# Substitutions in a nanobody against TATA-box-binding protein

The target is TATA-box-binding protein from Thermoplasmata.

Target sequence: MVDVVVENIVVSAQVADEIDLDKLSKELPEAQYNPDLFPGLTIRSVSPRAAVILFSNGKAVCTGAKNIGDARDAVKKVCGMLGSKGFAVNKNPRVTVQNMVVSTNLKRDIDLGSIADSLKTKVEYEPERFPGLVYRTESDVVLLVFNSGRVVGTGGKSKKEMEMALKGLMEEISSIGVIEK

Starting nanobody (both chains numbered sequentially): QVQLVESGGGLVQPGGSLRLSCAASGSLIRFSDHGWYRQAPGKQRELVAHILRFGMTFYADSVKGRFTISRDNAKNTVYLQMNSLKPEDTAVYYCNEFRSDNLLNGGPGRGPKVSWGQGTQVTVSS

Predicted complex (target, then binder):
Amino acid sequence: MVDVVVENIVVSAQVADEIDLDKLSKELPEAQYNPDLFPGLTIRSVSPRAAVILFSNGKAVCTGAKNIGDARDAVKKVCGMLGSKGFAVNKNPRVTVQNMVVSTNLKRDIDLGSIADSLKTKVEYEPERFPGLVYRTESDVVLLVFNSGRVVGTGGKSKKEMEMALKGLMEEISSIGVIEK
Amino acid sequence: QVQLVESGGGLVQPGGSLRLSCAASGSLIRFSDHGWYRQAPGKQRELVAHILRFGMTFYADSVKGRFTISRDNAKNTVYLQMNSLKPEDTAVYYCNEFRSDNLLNGGPGRGPKVSWGQGTQVTVSS
């Protein structure tokens, strides 16, 4: 009934002790780096499709990949490039999943107001501020429910964790007995 | 449209503490990155601290160990705890919201979006 799609996996890795981003930006003109707005230097990739963000403390963050293999490959590719430019890098950094974003569609219109009235403090629904209903779980997982039936989940570190959270939401919505056409 | 409102600035003696707040509306802070930046008279705006949506933090060298960035997702507010303040910390402090992709907004191919608050004055003076 509910197909869960992984939209994004965020990983991090310590790829060096530190990185001189000013020096790197001069040697990598395709990188996006504007420290007046954001402290990271972004390298975009099309194969695998991902963005790797490097920070001066030697951390790398990879976002945009839809599976952990692609995320890991993107980080490894950047480490290879840094090494080829003479930066001291960890050639085999450990990659840690930091976040997973998933989506699904309940394939029905959802009466968010009724859910908010029933679930009270478990949810936040202020449509003037944000059009979706925010459902907090007991873990770090947060589910956003939209009146179109779209649900976006974030905060988990595995697809199974996200699927379990979605199952819990669906059970609570079913106990209210309100899913609109 | 994102709106960011800073508060908590003021006059404080050297060695003192302040806590700045950045209340957000029009977005949920859980899904974006946020930062504190400062600008002293006649100087360029500079990074103070940044927090990514999954909790990783970054600090300017001049504030490490003295300042802490944090957030309260329930209050939709980002904080900057400023301890052991020095006269050179005197500046207007701005918060920003930075989003490098458009996952929750549904718009493919959009570049980074940055929103800024209006700023709050911090003055460290005897």
């Amino acid at each position: 009934m509910v197909d869960v799609v992984v939209e994004n996996i965020v990983v991090s890795a310590q790829v060096a002790d530190e990185i001189d981003l000013d020096k790197l930006s001069k040697e990598l003109p395709e990188a996006q780096y504007n420290p007046d707005l954001f402290p990271g230097l972004t390298i975009r990739s099309v194969s695998p499709r991902a963005a790797v963000i490097l920070f001066s403390n030697g951390k790398a963050v990879c976002t945009g990949a839809k599976n952990i293999g692609d995320a890991r490959d993107a980080v490894k590719k950047v480490c290879g490039m840094l090494g080829s430019k003479g930066f001291a890098v960890n050639k085999n950094p450990r990659v840690t999943v930091q976040n997973m974003v998933v989506s699904t569609n309940l394939k029905r219109d959802i009466d968010l107001g009724s859910i908010a009235d029933s679930l009270k403090t478990k949810v936040e629904y202020e449509p003037e501020r944000f059009p979706g209903l925010v459902y907090r779980t007991e873990s770090d997982v947060v589910l956003l429910v939209f009146n179109s039936g779209r649900v976006v989940g974030t905060g988990g570190k595995s697809k199974k964790e996200m699927e379990m959270a979605l199952k819990g939401l669906m059970e609570e919505i079913s106990s209210i007995g309100v899913i609109e056409k | 449209q994102v709106q960011l409102v800073e508060s908590g600035g003021g006059l404080v003696q050297p060695g003192g503490s302040l806590r700045l707040s950045c209340a957000a509306s029009g977005s949920l802070i859980r899904f974006s990155d946020h930062g504190w930046y400062r600008q002293a008279p006649g100087k360029q705006r500079e990074l103070v601290a940044h927090i990514l949506r999954f909790g990783m933090t970054f600090y300017a060298d001049s504030v490490k160990g003295r300042f802490t960035i944090s957030r309260d997702n329930a209050k939709n507010t980002v904080y900057l705890q400023m301890n052991s303040l020095k006269p050179e910390d005197t500046a207007v402090y701005y918060c920003n919201e930075f989003r490098s992709d458009n996952l929750l907004n549904g718009g493919p191919g959009r570049g980074p979006k940055v929103s800024w608050g209006q700023g709050t004055q911090v003055t460290v003076s005897s």

The structures and outcomes described here are a model's predictions, and none has been checked by experiment.

## 1. Arg110 and Gly111

Changing arginine 110 to aspartate and glycine 111 to phenylalanine, both in CDR3, was computed to be favorable. Neither original residue had a steady target contact. Phe111 packed against the target's Phe38, and Asp110 grazed its Arg44, where a negative charge plausibly fits better than a positive one. The binder also shifted, giving up hydrogen bonds from Tyr37 and Asn96 to the target backbone. Neither substitution can take sole credit, and both entered the reference, the best design so far.

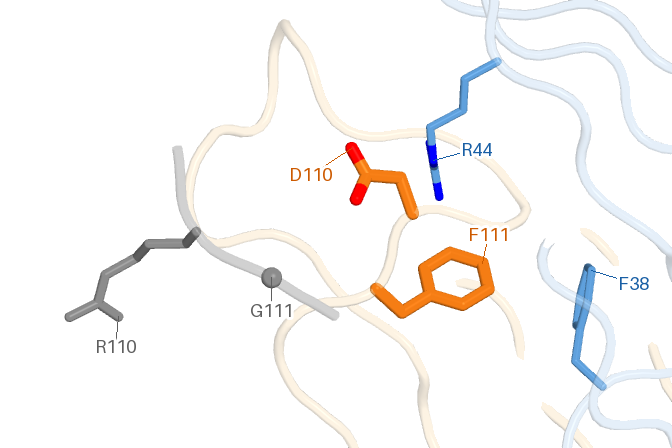
Arginine 110 to aspartate and glycine 111 to phenylalanine by the target's Phe38 and Arg44, with the old binder laid onto the new pose (old side chains gray, new orange, target blue). Dashes in these pictures mark polar contacts in a single prediction; some don't hold up in repeat predictions, and the text doesn't count them.

## 2. Phe98 and Asp110

Predicted binding was weaker with phenylalanine 98 to glutamate and aspartate 110 to tyrosine in CDR3. Phe98 had rested on the target's Leu37, whereas glutamate only brushed Leu37 and Phe38, a greasy patch ill suited to a charge. Tyr110 made a backbone hydrogen bond to the target's Arg44, but the binder's Phe111 lost its packing. The pair was dropped.

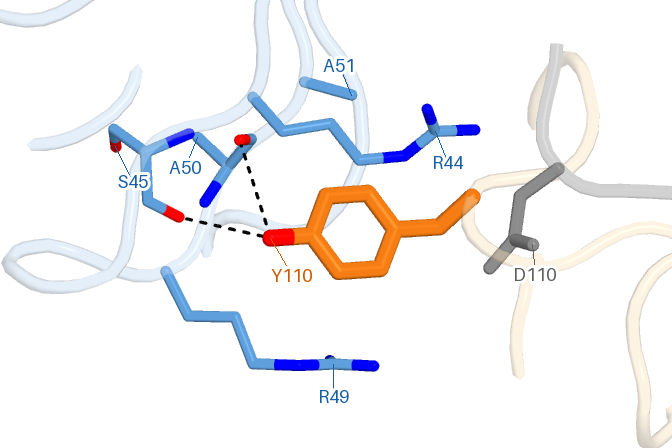
Aspartate 110 to tyrosine, with the target's Arg44, Ser45, Arg49, Ala50 and Ala51.

## 3. Phe31

In CDR1, phenylalanine 31 to tyrosine gave a large predicted loss. Phenylalanine had packed against the target's Leu144 and Thr154, and the variant could not be placed reliably on the target. The added hydroxyl may be hard to accommodate on this largely nonpolar surface. The reference stood.

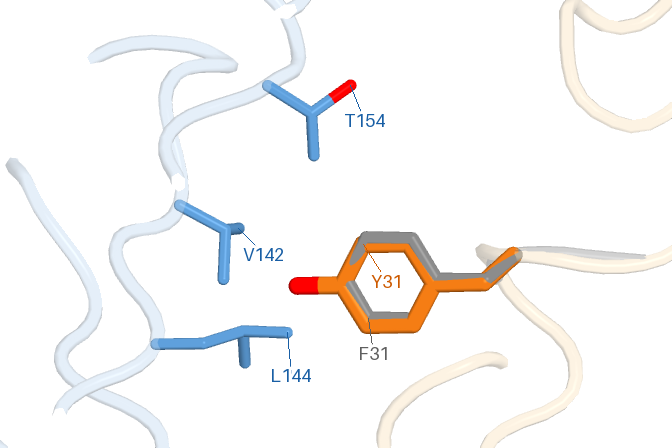
Phenylalanine 31 to tyrosine, laid onto the earlier pose beside the target's Val142, Leu144 and Thr154.

## 4. Phe31

Computed binding went down sharply with phenylalanine 31 to serine, which was also discarded. Again the model found no convincing arrangement for the complex. Small, polar serine presumably cannot replace the ring's hydrophobic contact with the target's Leu144 and Thr154.

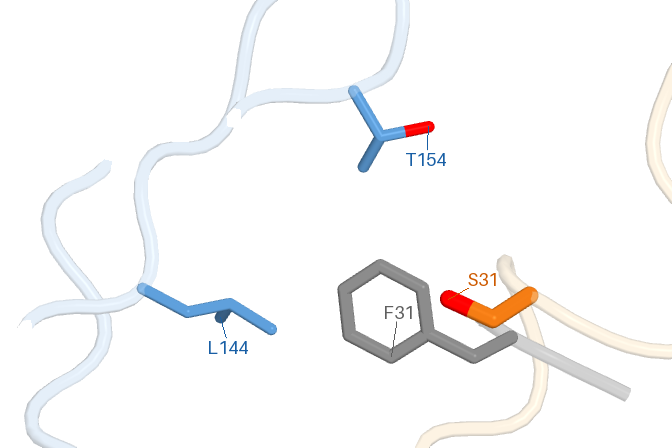
Phenylalanine 31 to serine near the target's Leu144 and Thr154.

## 5. Phe31

Phenylalanine 31 to leucine produced a predicted gain and joined the reference. Leucine itself only skimmed the target's Thr154, but the binder's Leu103 now packed on the target's Leu144 and Phe146. Together, the variants suggest that position 31 needs a nonpolar side chain, and that a smaller one lets CDR3 settle alongside it.

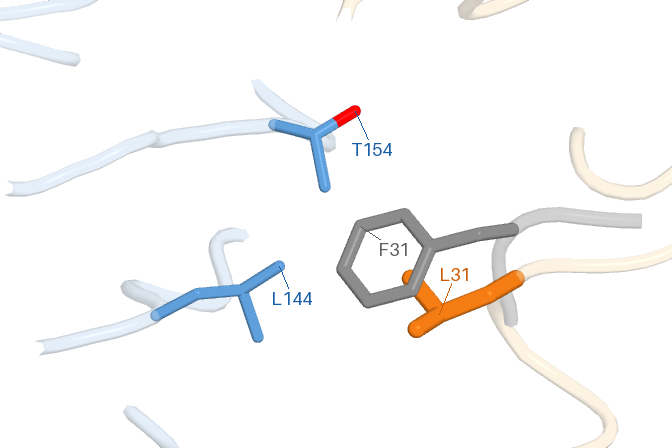
Phenylalanine 31 to leucine near the target's Leu144 and Thr154.

## 6. Ser100

Serine 100 to proline, in CDR3, was computed to be unfavorable and was not kept. Neither residue touched the target steadily, and the binder's Leu31 even gained contact with the target's Leu144. The contacts do not explain the loss, though proline may constrain the loop awkwardly.

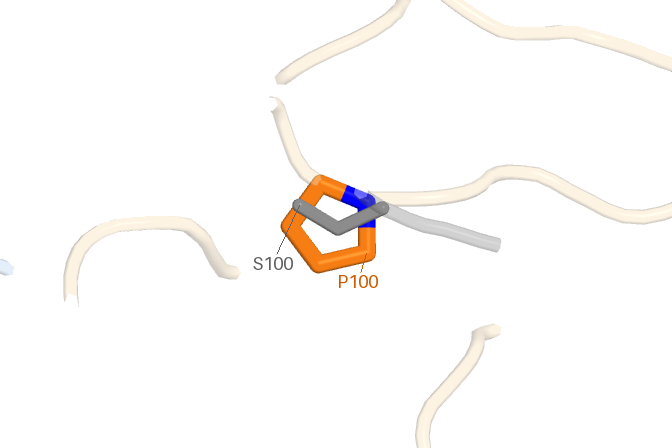
Serine 100 to proline, with no target residue close enough to draw.

## 7. Pro108

Replacing another CDR3 residue, proline 108 to valine, weakened predicted binding. Proline had lain against the target's Phe38 and Val61, while valine met Ile53 instead. The binder's Met56, Phe58 and Leu103 also lost contacts, although Leu31 and Val114 gained some. Proline's ring may hold the loop in a shape that fits this surface, and it stayed.

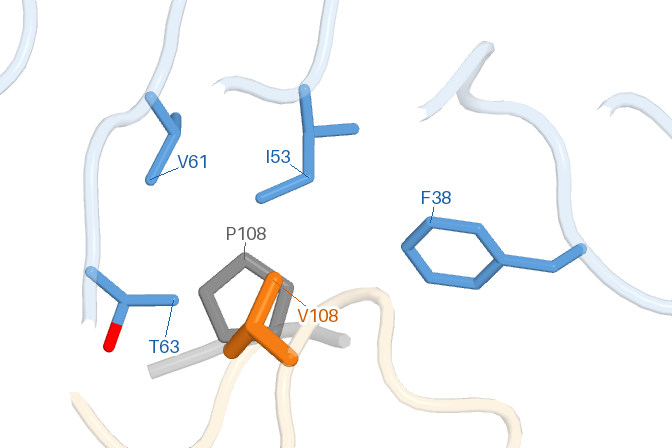
Proline 108 to valine among the target's Phe38, Ile53, Val61 and Thr63.

## 8. Arg30

With arginine 30 to leucine in CDR1, computed binding went up. Arginine had packed on the target's Val142, but in the starting design it also sat near the like charge of the target's Arg136. Leucine made only light contact with these two and Thr154.

Removing the charge may have let CDR1 settle closer. The binder's Ser27 formed a backbone-to-backbone hydrogen bond with the target's Arg129, Leu28 packed on that same arginine, and Leu31 reached the target's Leu144. Although the binder's Leu103 and Phe111 lost some packing, this became the reference.

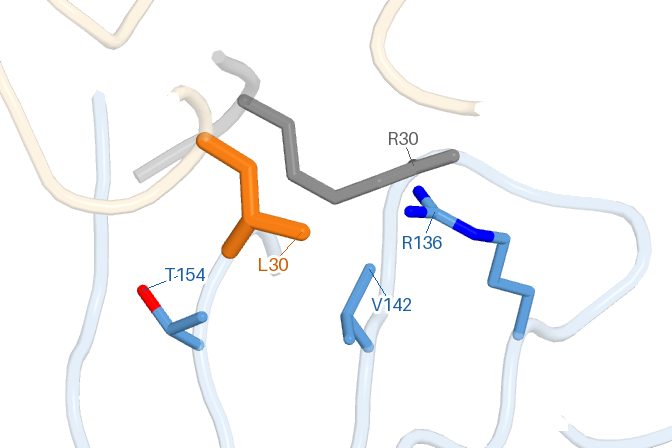
Arginine 30 to leucine beside the target's Arg136, Val142 and Thr154.

## 9. Arg53

Arginine 53 to asparagine, in CDR2, was computed to be strongly unfavorable. Arginine had hydrogen-bonded to the target's Thr154, whereas asparagine, probably too short to reach, made no lasting contact. CDR1 contacts were rearranged as well. The reference kept its arginine.

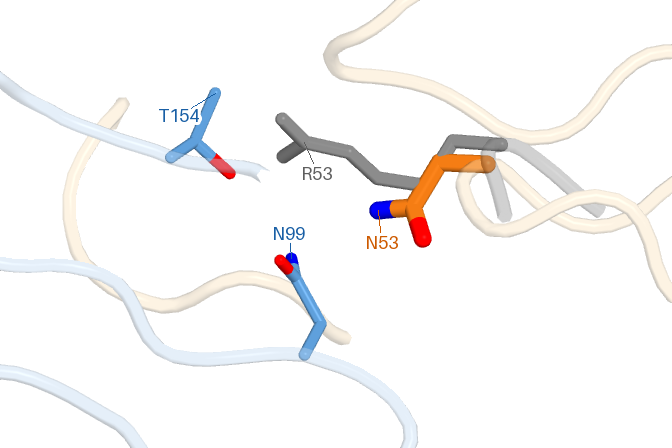
Arginine 53 to asparagine, with the target's Asn99 and Thr154.

## 10. Gly106 and Gly109

A large predicted loss followed glycine 106 to tryptophan and glycine 109 to glutamate in CDR3. Gly106 had lain lightly across the target's strands, and Gly109's backbone had hydrogen-bonded to the target's Arg44. Tryptophan packed on the target's Ile53 and Thr63, and glutamate formed a salt bridge with its Arg49. However, the binder's Arg53 lost its hydrogen bond and Pro108 left the target's Val61. The new side chains may have displaced the loop, and neither was retained.

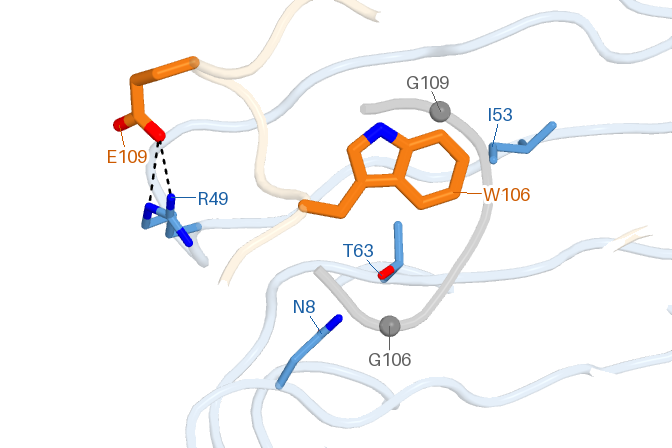
Glycine 106 to tryptophan and glycine 109 to glutamate, with the old binder laid onto the new pose near the target's Asn8, Arg49, Ile53 and Thr63.

## 11. Asn105 and Pro108

Combining asparagine 105 to leucine with proline 108 to valine lowered computed binding, so the reference was unchanged. CDR3's Leu105 only grazed the target's Asn8, much as asparagine had. Val108 kept the target's Ile53 but lacked proline's contacts with Phe38 and Val61, echoing trial 7. The binder's Ser27 also lost its backbone hydrogen bond.

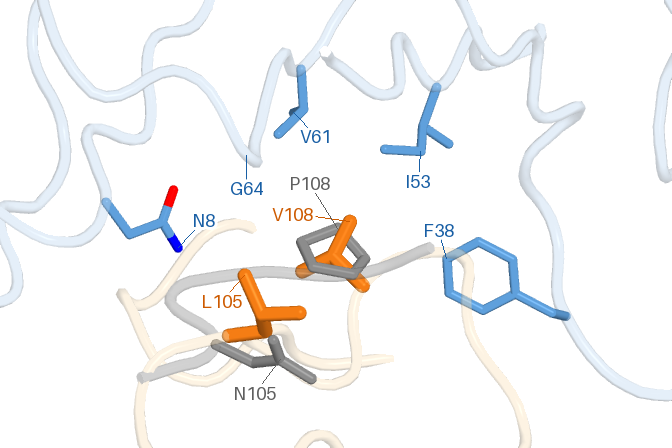
Asparagine 105 to leucine and proline 108 to valine, with the target's Asn8, Phe38, Ile53, Val61 and Gly64.

## 12. Leu104 and Gly107

Predicted binding was much weaker after leucine 104 to histidine and glycine 107 to histidine. CDR3's Leu104 had packed on the target's Glu7 and Val152, with a backbone hydrogen bond to Asn8, while Gly107 had skimmed Val10 and Thr63. Neither histidine held a contact, the pose moved, and the binder's Leu103 left the target's Phe130 and Phe146. Polar rings seem a poor fit for this close-lying stretch, though the pair cannot be separated. Both were set aside.

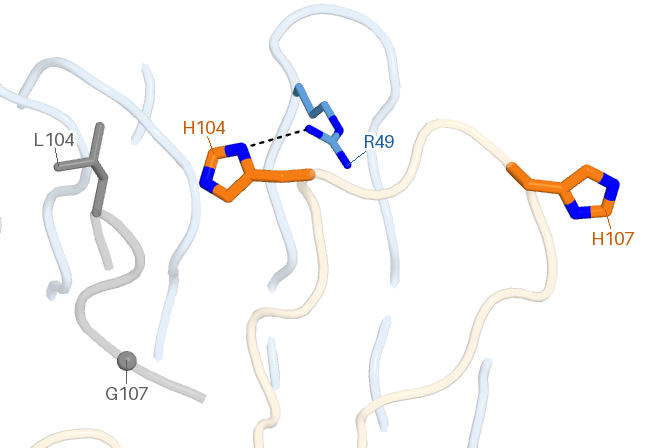
Leucine 104 and glycine 107 to histidine near the target's Arg49, with the old binder laid onto the new pose.

## 13. Phe54 and Phe58

In CDR2, phenylalanine 54 to alanine with phenylalanine 58 to tryptophan sent computed binding far down. Phe54 had spanned the target's Val10, Val61 and Gln98, but alanine reached only Val10. Trp58 preserved the packing on the target's Pro39 and Phe55. That points to the missing ring at 54 as the likelier cause, although it was not tested alone. Both phenylalanines remained in the reference.

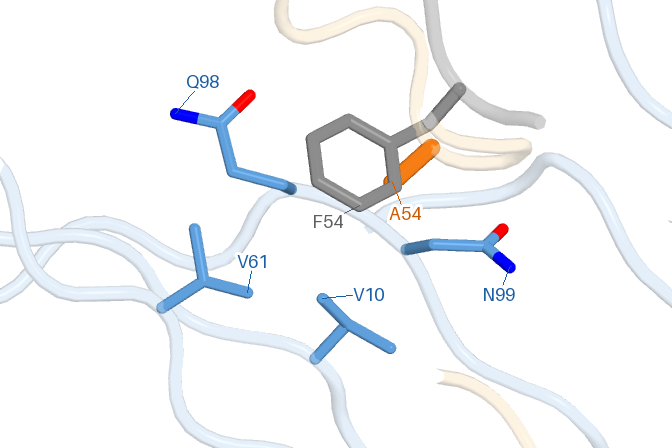
Phenylalanine 54 to alanine, with the target's Val10, Val61, Gln98 and Asn99.

## 14. Phe58 and Asn105

Phenylalanine 58 to tyrosine plus asparagine 105 to leucine came out as a predicted loss and was not adopted. Tyr58 held the target's Pro39 but lost Phe55, perhaps because the hydroxyl repositioned the ring. Leu105 again added no firm contact, and the binder's Arg53 lost its bond to the target's Thr154.

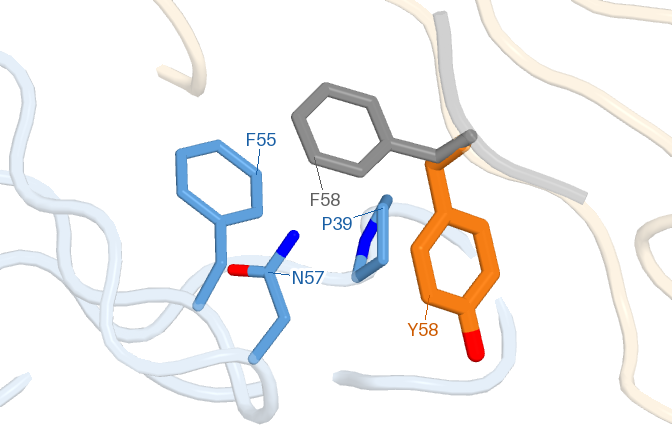
Phenylalanine 58 to tyrosine beside the target's Pro39, Phe55 and Asn57.

## 15. Gly106

On its own, glycine 106 to phenylalanine was computed to be unfavorable, and glycine stayed. Phe106 made a backbone hydrogen bond to the target's Asn8, but its ring found no steady packing. As in trial 10, the binder lost Arg53's hydrogen bond and Pro108's contact with the target's Val61, suggesting that bulk here disturbs the wider fit.

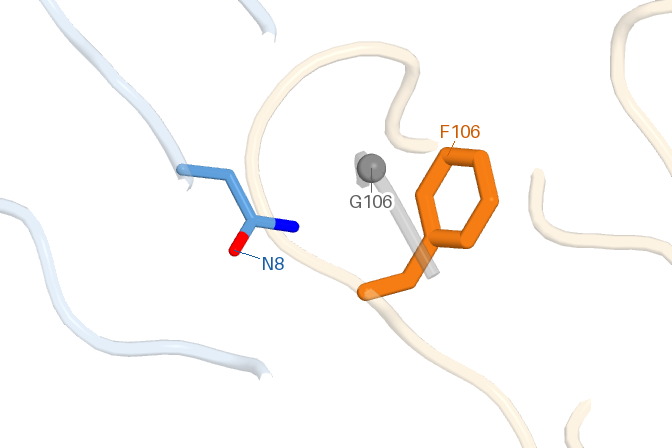
Glycine 106 to phenylalanine near the target's Asn8.

## 16. His50

Histidine 50 to lysine, in CDR2, made predicted binding far weaker and was rejected. Both residues packed on the target's Phe38 and Pro39, so the local contacts explain little. A flexible, charged chain may suit this nonpolar patch less well than a flat ring, and the binder's Arg53 again lost its hydrogen bond.

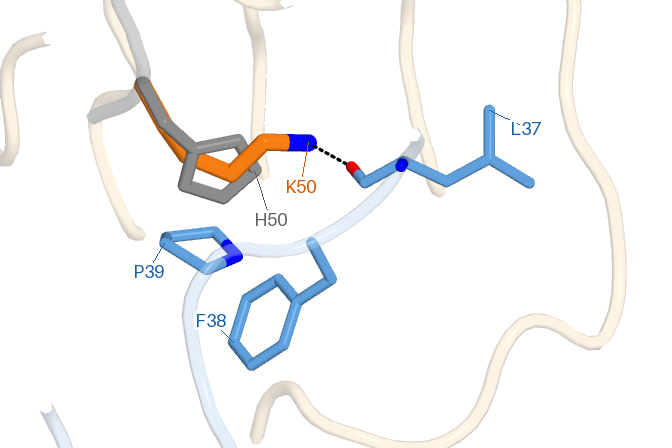
Histidine 50 to lysine against the target's Leu37, Phe38 and Pro39.

## What the predictions favor

The best design came from trial 8, with a confidently modelled interface and much stronger predicted binding than the start. It carried arginine 30 to leucine, phenylalanine 31 to leucine, arginine 110 to aspartate and glycine 111 to phenylalanine.

Final nanobody: QVQLVESGGGLVQPGGSLRLSCAASGSLILLSDHGWYRQAPGKQRELVAHILRFGMTFYADSVKGRFTISRDNAKNTVYLQMNSLKPEDTAVYYCNEFRSDNLLNGGPGDFPKVSWGQGTQVTVSS

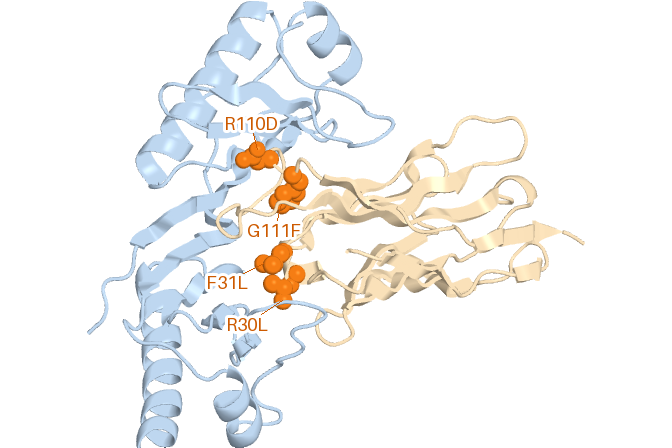
The final complex, with the target pale blue, the binder pale orange and the substituted side chains as orange spheres.

The predictions favor broad, mostly nonpolar coverage of the target. Its Leu37, Phe38 and Pro39 loop was covered largely by rings, including the binder's Tyr37, His50, Phe58, Phe98 and Trp116. Its strands around Val10 and Val61 received the binder's Phe54 and Pro108. The surface formed by its Phe130, Leu144, Phe146 and Val152 suited leucines at binder positions 28, 31, 103 and 104.

Among polar contacts, the model favors a long hydrogen-bond donor at binder position 53, reaching the target's Thr154. Backbone bonds from the binder's Ser27, Leu104 and Gly109 to the target's Arg129, Asn8 and Arg44 accompanied the best fit.

The predictions argue against positive charge at binder positions 30 and 50, hydroxyl-bearing residues at 31, proline at 100, valine at 108 and bulk at 106. In CDR3, preserving the glycines and Pro108 fared better than adding side chains to positions 106, 107 and 109, even when those formed a new salt bridge.